User: The target is a winged helix-turn-helix transcriptional regulator from an unclassified Mesorhizobium.

Target sequence: MLPCRICGRSTVVALAEEDRSEKLPSYAASAAGLLAAMGNEKRLLSLFIMAKGEIRVRDLAFRVGLSQPALSQHLVMLRKFDLVAKRRERNTTFYSCTDRALKLIQLLERWVENDMLSDLNP

Starting nanobody, numbered sequentially: EVQLVESGGGLVQAGGSLRLSCAASGSIEFVLLTGWYRQAPGKQRVVVASISFLDRPNYSNSVKGRFTISRDNAKNTVYLQMNSLKPEDTAVYYCWLRLLFSPPYWGQGTQVTVSS

This is the structural model for those sequences.
Amino acid sequence: MLPCRICGRSTVVALAEEDRSEKLPSYAASAAGLLAAMGNEKRLLSLFIMAKGEIRVRDLAFRVGLSQPALSQHLVMLRKFDLVAKRRERNTTFYSCTDRALKLIQLLERWVENDMLSDLNP
Amino acid sequence: EVQLVESGGGLVQAGGSLRLSCAASGSIEFVLLTGWYRQAPGKQRVVVASISFLDRPNYSNSVKGRFTISRDNAKNTVYLQMNSLKPEDTAVYYCWLRLLFSPPYWGQGTQVTVSS
Repeated sequence: MLPCRICGRSTVVALAEEDRSEKLPSYAASAAGLLAAMGNEKRLLSLFIMAKGEIRVRDLAFRVGLSQPALSQHLVMLRKFDLVAKRRERNTTFYSCTDRALKLIQLLERWVENDMLSDLNP
Repeated sequence: EVQLVESGGGLVQAGGSLRLSCAASGSIEFVLLTGWYRQAPGKQRVVVASISFLDRPNYSNSVKGRFTISRDNAKNTVYLQMNSLKPEDTAVYYCWLRLLFSPPYWGQGTQVTVSS
């Protein structure tokens, strides 16, 4: 029995399963990576702050309660998924949300709107 | 824990104006959704207005064009400007807000009475 390359399950018919596509696991892995980048309290808080406007790294670190090195590690993760944009001006680095991040925040707002309607009509 | 205190209600003649305030005991900067509902005696609660984190307002059809919701994060306060008031607007007005990932918080309410 050979384990499945994706899930570790046995492959029952090797020839009939030669067209096992890596595309489905690849899409799931990419989506999971994006959700994981957002699935941290400090990163999500940082995105919400940056959605209100461009901010200096120093000020963002203060606002979320992190050291600048710790915030920088989070910002690297957010940049990997195109959630933040960086702009440098002399000795100052600024960060802001990308369009992708704003669209994700808007999706969260719509979900909460639906929940609030349920809360008002118990 | 966030506490909400409404103010600005009272008695006003039809056609008049009132401004309701909802002061929060903590920061409202990360409030995902906040707004107002009202309840007249013997009636069900109805949503009046809301404003999202990205400052997108929504209004019920009965108040569009007459009411304006806003917020001031520096003062931790949500406002409802009510113009062209009608007797049908008579109700207890409650503010509410929902922080990121927490259940909603509710105010105690403020009475608005619009006389003919």

Advisor: All structures and binding effects here are computed, reflecting a model's judgment of the interface rather than measurement.

User: The first round changes the nanobody's CDR3: Arg98 to Val and Phe101 to Trp. The old residues touch target Val112 and Leu44, respectively. What happens?

Advisor: Predicted binding is about the same, so the start remains the running best. Val98 shifts to target Met116 and Trp101 to Leu45, apparently trading one hydrophobic contact for another.

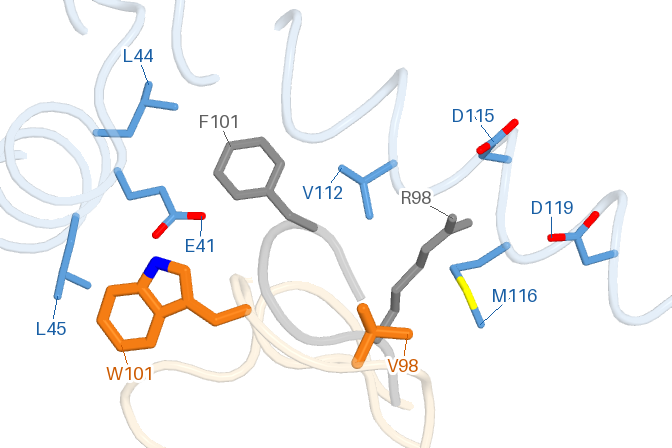
Arg98 to Val and Phe101 to Trp near Leu44, Leu45, Val112 and Met116, with old side chains gray, new ones orange and target residues blue. Dashes in these pictures mark polar contacts in a single prediction; some don't hold up in repeat predictions, and the text doesn't count them.

User: What about Leu54 to Thr and Arg56 to His in CDR2? The leucine packs against target Ile105, Gln106 and Glu109, and the arginine forms a salt bridge with Glu113.

Advisor: The pair comes out behind in the prediction and is dropped. No reliable pose emerges, so lost packing or lost charge pairing is only a guess.

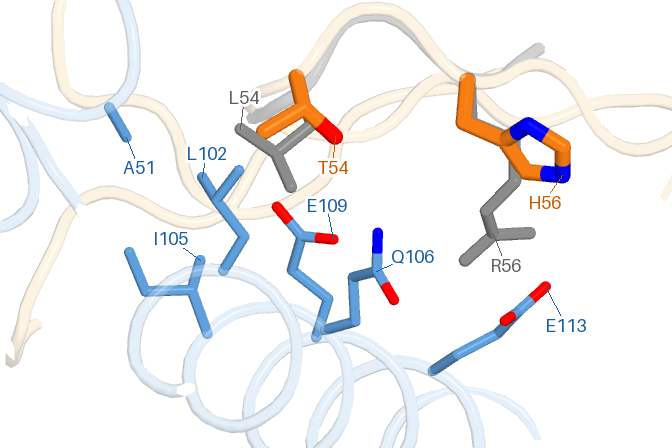
Leu54 to Thr and Arg56 to His near target Ile105, Gln106, Glu109 and Glu113.

User: Next are Phe30 to Tyr and Leu33 to Arg in CDR1, plus Arg56 to Val. Phe30 touches target Leu45 and Ile49; Leu33 touches Val112, Glu113 and Met116; Arg56 pairs with Glu113.

Advisor: Predicted binding is weaker, and the start stays. The nanobody's placement is too uncertain to blame any one replacement.

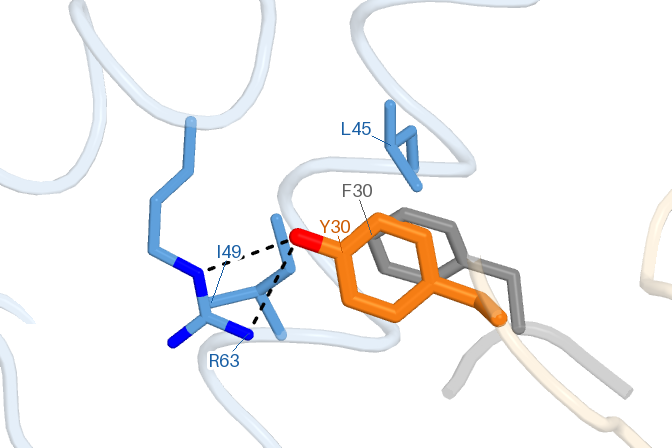
Phe30 to Tyr near target Leu45 and Ile49.

User: And Ser52 to Thr? This CDR2 serine packs against and hydrogen-bonds to target Glu109.

Advisor: The modelled interface improves, giving a new running best. Threonine keeps both interactions. Its extra methyl may steady the hydroxyl, though the contacts show no difference.

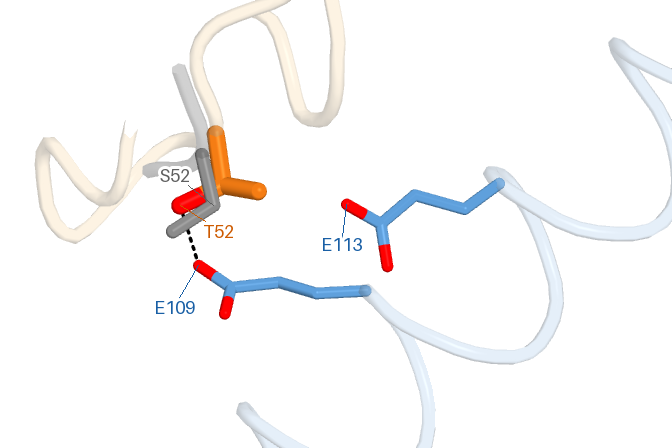
Ser52 to Thr beside target Glu109 and Glu113.

User: How do Phe30 to Lys and Ser50 to Thr fare? Phe30 rests on target Leu45 and Ile49, while Ser50 in CDR2 grazes Glu113.

Advisor: They are predicted to diminish binding and are discarded. Thr50 gains a hydrogen bond to target Glu113, but Lys30 loses Ile49. A charge may suit that hydrophobic patch poorly.

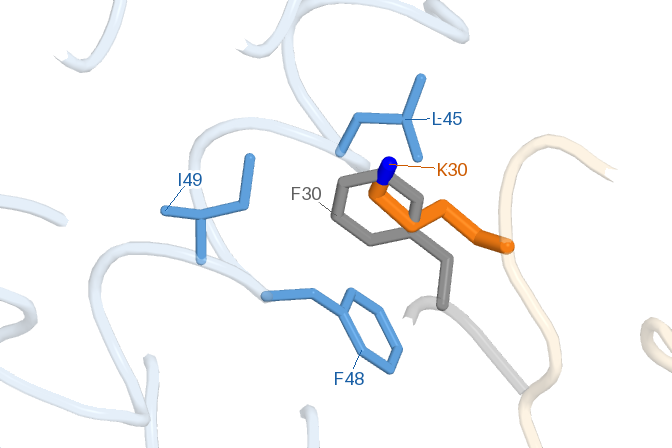
Phe30 to Lys near target Leu45, Phe48 and Ile49.

User: Now Leu33 to Ser, at the position touching target Val112, Glu113 and Met116?

Advisor: The modelled interface deteriorates sharply, so leucine stays. Serine only brushes target Val112, and the backbone of binder residues 53 and 54 loses its hydrogen bonds to Glu109. In this setting, the smaller side chain seems to unsettle CDR2.

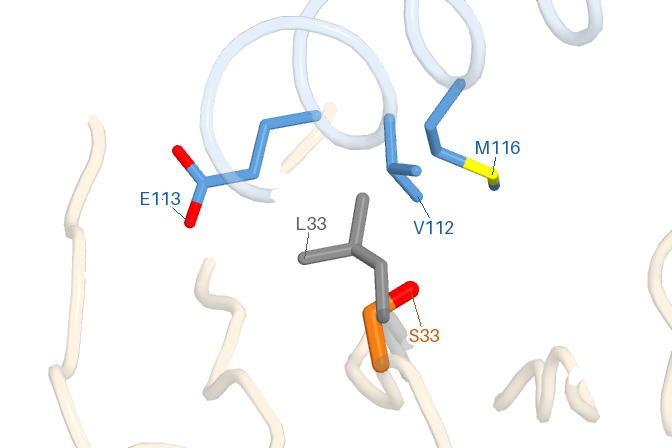
Leu33 to Ser near target Val112, Glu113 and Met116.

User: Consider Phe30 to Leu, Phe53 to His and Arg98 to Leu. Phe30 touches target Leu45 and Ile49, Phe53 in CDR2 lies against Phe48 and Lys52, and Arg98 contacts Val112 and pairs with Asp115.

Advisor: This trio comes out ahead in the prediction and becomes the running best. Leu30 packs against target Leu45 and Phe48, while Leu98 scarcely reaches Val112. His53 preserves the ring packing and adds a hydrogen bond to the target's Phe48 backbone. That plausibly helps, but the credit cannot be divided here.

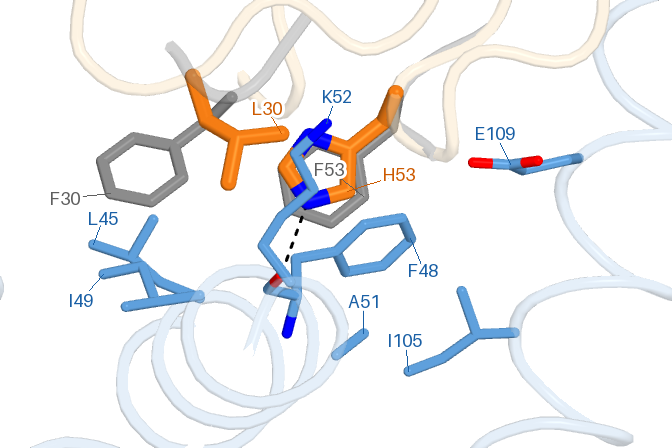
Phe53 to His and Phe30 to Leu near target Leu45, Phe48, Ile49 and Lys52.

User: What of Leu32 to Phe and Leu54 to Gly? Leu32 in CDR1 contacts target Phe48 and Val112; Leu54 contacts Ala51, Ile105 and Glu109.

Advisor: Predicted binding is far weaker, with no dependable pose, and both leucines stay. The ring might crowd its site, or glycine might leave a gap and loosen the loop.

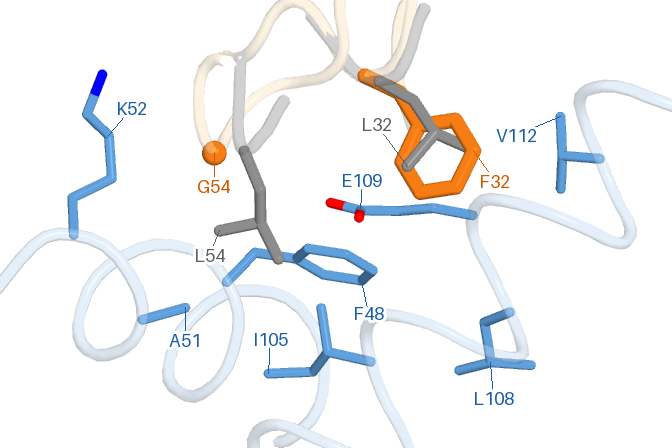
Leu32 to Phe and Leu54 to Gly near target Phe48, Ala51, Ile105, Glu109 and Val112.

User: This round combines Leu33 to Ser with Pro57 to Ile. Leu33 still touches target Val112, Glu113 and Met116; Pro57 in CDR2 has no steady contact.

Advisor: Together they are predicted to boost binding, and both carry forward. Ser33 now hydrogen-bonds to target Glu113, while Ile57 makes no lasting contact. Since this serine fared badly before, context seems to matter: removing the rigid proline, or the intervening replacements, may let it settle differently.

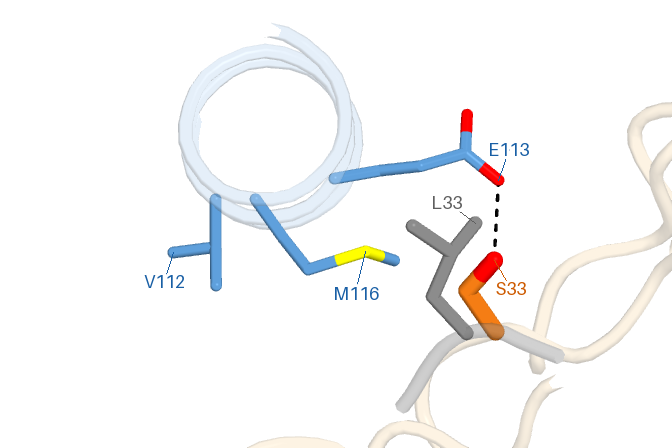
Leu33 to Ser beside target Val112, Glu113 and Met116.

User: And Trp96 to Leu? This CDR3 tryptophan covers target Met116 and Leu117.

Advisor: It comes out far behind in the prediction, so tryptophan remains. Leucine reaches only target Met116, and framework contacts with Leu120 and Asn121 thin out. The broad ring probably supports this end of the interface.

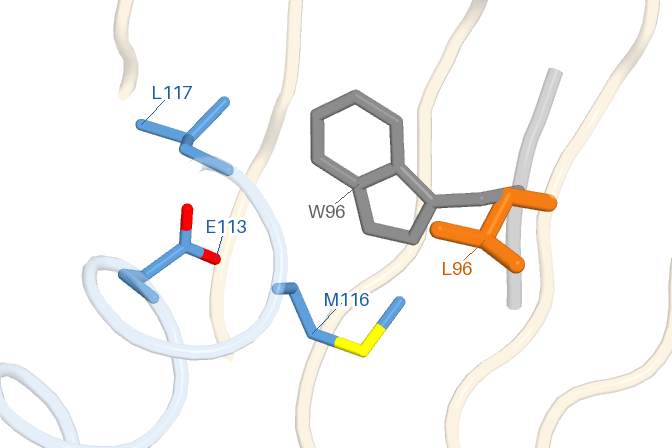
Trp96 to Leu near target Met116 and Leu117.

User: What follows from Leu30 to Phe with Asn58 to Tyr? Leu30 touches target Leu45 and Phe48; Asn58 in CDR2 has no regular partner.

Advisor: The modelled interface deteriorates greatly, and neither is kept. Phe30 swaps target Phe48 for Ile49, Tyr58 finds no steady contact, and binder Thr52 loses target Glu109. The bulkier residue 30 may shift the loops, though it is not tested alone.

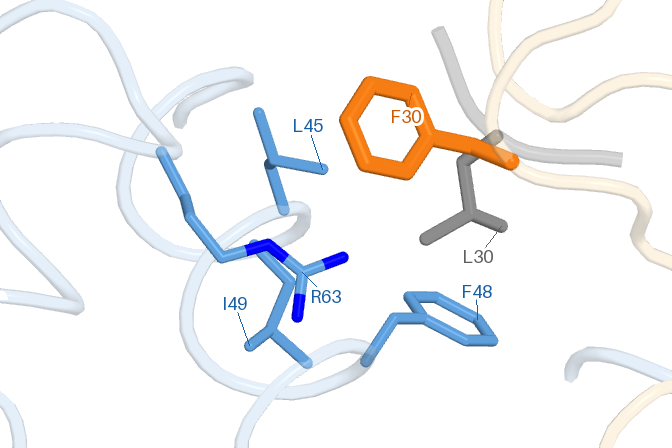
Leu30 to Phe near target Leu45, Phe48 and Ile49.

User: Then Leu54 to Ala and Leu100 to Ile? Leu54 packs against target Ala51, Gln106 and Glu109, and Leu100 in CDR3 against Leu45 and Phe48.

Advisor: Predicted binding is much weaker, leaving the running best unchanged. Ile100 keeps its partners, but Ala54 only skims target Glu109, and binder Thr52 and His53 lose hydrogen bonds to that glutamate. This points to position 54 without proving it.

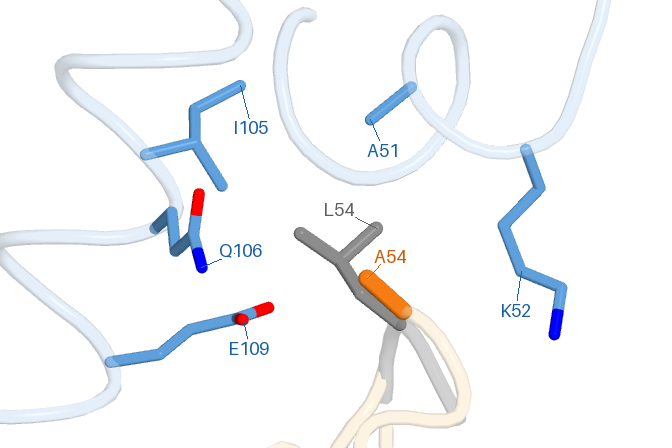
Leu54 to Ala near target Ala51, Gln106 and Glu109.

User: How about Asn58 to Phe, where the asparagine has no steady target contact?

Advisor: It comes out level in the prediction and is not adopted. Phenylalanine finds no partner either. Tolerance of a ring here hints that Phe30, rather than Tyr58, caused that earlier pair's setback.

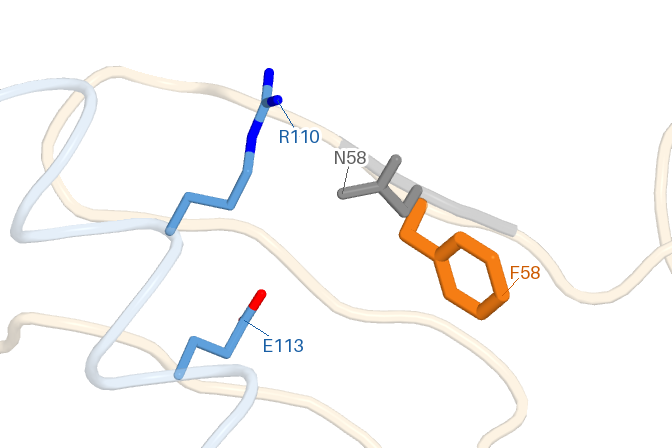
Asn58 to Phe near target Arg110 and Glu113.

User: And Leu98 to Arg? The leucine now sits against target Val112 and Met116.

Advisor: This reversal is predicted to diminish binding, so leucine stays. Arginine gains a salt bridge with target Asp119 but loses Met116, and binder Ser33 lets go of Glu113. Hydrophobic packing seems worth more here than the charge pair.

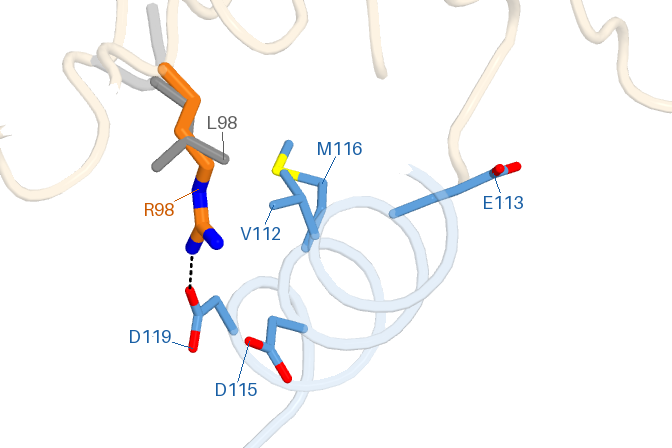
Leu98 to Arg near target Val112, Met116 and Asp119.

User: What about His53 to Asp and Arg56 to Asp? His53 packs against target Phe48 and Lys52 and bonds to Phe48's backbone; Arg56 now lies against the like-charged Arg110.

Advisor: The modelled interface deteriorates, and both are set aside. Asp56 gains a salt bridge with target Arg110 and a hydrogen bond to Gln106. Asp53, however, loses the ring's contacts and brings negative charge close to target Glu109, which probably outweighs those gains.

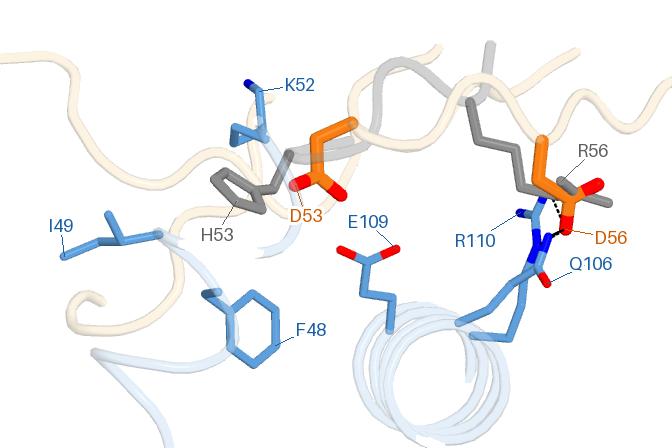
His53 to Asp and Arg56 to Asp near target Phe48, Lys52, Gln106, Glu109 and Arg110.

User: And His53 to Gln, replacing that same ring against target Phe48 and Lys52?

Advisor: Predicted binding is far weaker, so histidine remains. Glutamine keeps the hydrogen bond to the target's Phe48 backbone but stops packing against that residue, and binder residues 52 to 54 lose their bonds to Glu109. The ring's shape appears to matter beyond its polarity.

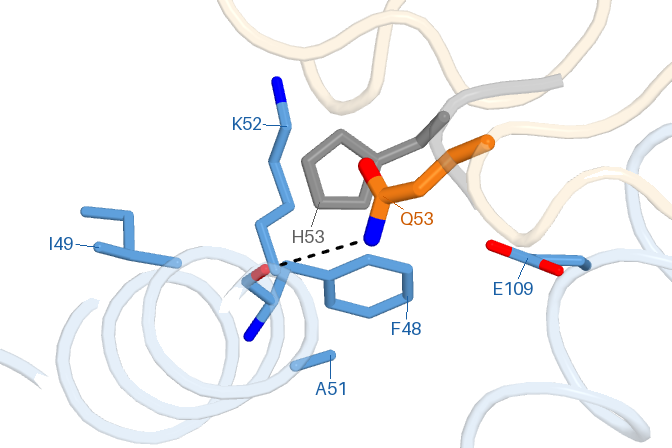
His53 to Gln near target Phe48, Lys52 and Glu109.

User: Which design is best overall?

Advisor: The one from the ninth round, carrying Phe30 to Leu, Leu33 to Ser, Ser52 to Thr, Phe53 to His, Pro57 to Ile and Arg98 to Leu. It comes out far ahead of the start in the prediction, with a confidently modelled interface.

Final sequence: EVQLVESGGGLVQAGGSLRLSCAASGSIELVLSTGWYRQAPGKQRVVVASITHLDRINYSNSVKGRFTISRDNAKNTVYLQMNSLKPEDTAVYYCWLLLLFSPPYWGQGTQVTVSS

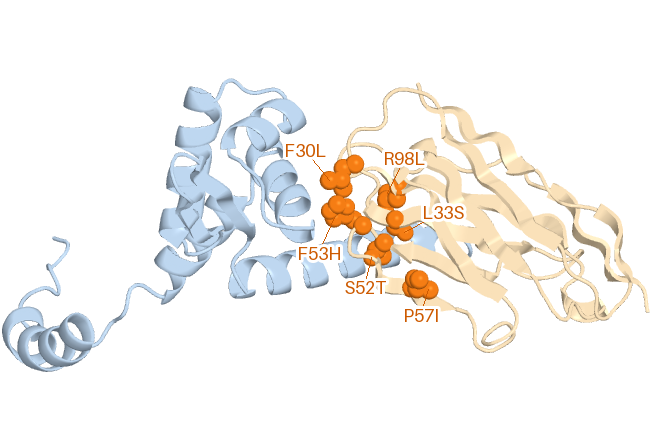
The final complex, with the target pale blue, the binder pale orange and side chains differing from the start as orange spheres.

User: What does this target want from a binder?

Advisor: The predictions favor hydrophobic cover for its helices: leucines at binder positions 30, 32 and 100 around target Phe48, Leu98 against Val112 and Met116, and the large Trp96 over Met116 and Leu117. Framework residues extend that cover to target Leu120.

They also favor hydrogen bonds to target Glu109, supplied by binder Thr52 and the backbone of His53 and Leu54. Position 53 does best with a ring that can also hydrogen-bond, and 54 apparently needs leucine's bulk. Binder Ser33 suits target Glu113 only in some contexts, while position 58 tolerates phenylalanine.

The predictions argue against shrinking binder positions 54 or 96, removing the ring at 53, putting charge at 30 or 98, and gaining a polar contact at the cost of packing or the Glu109 bonds.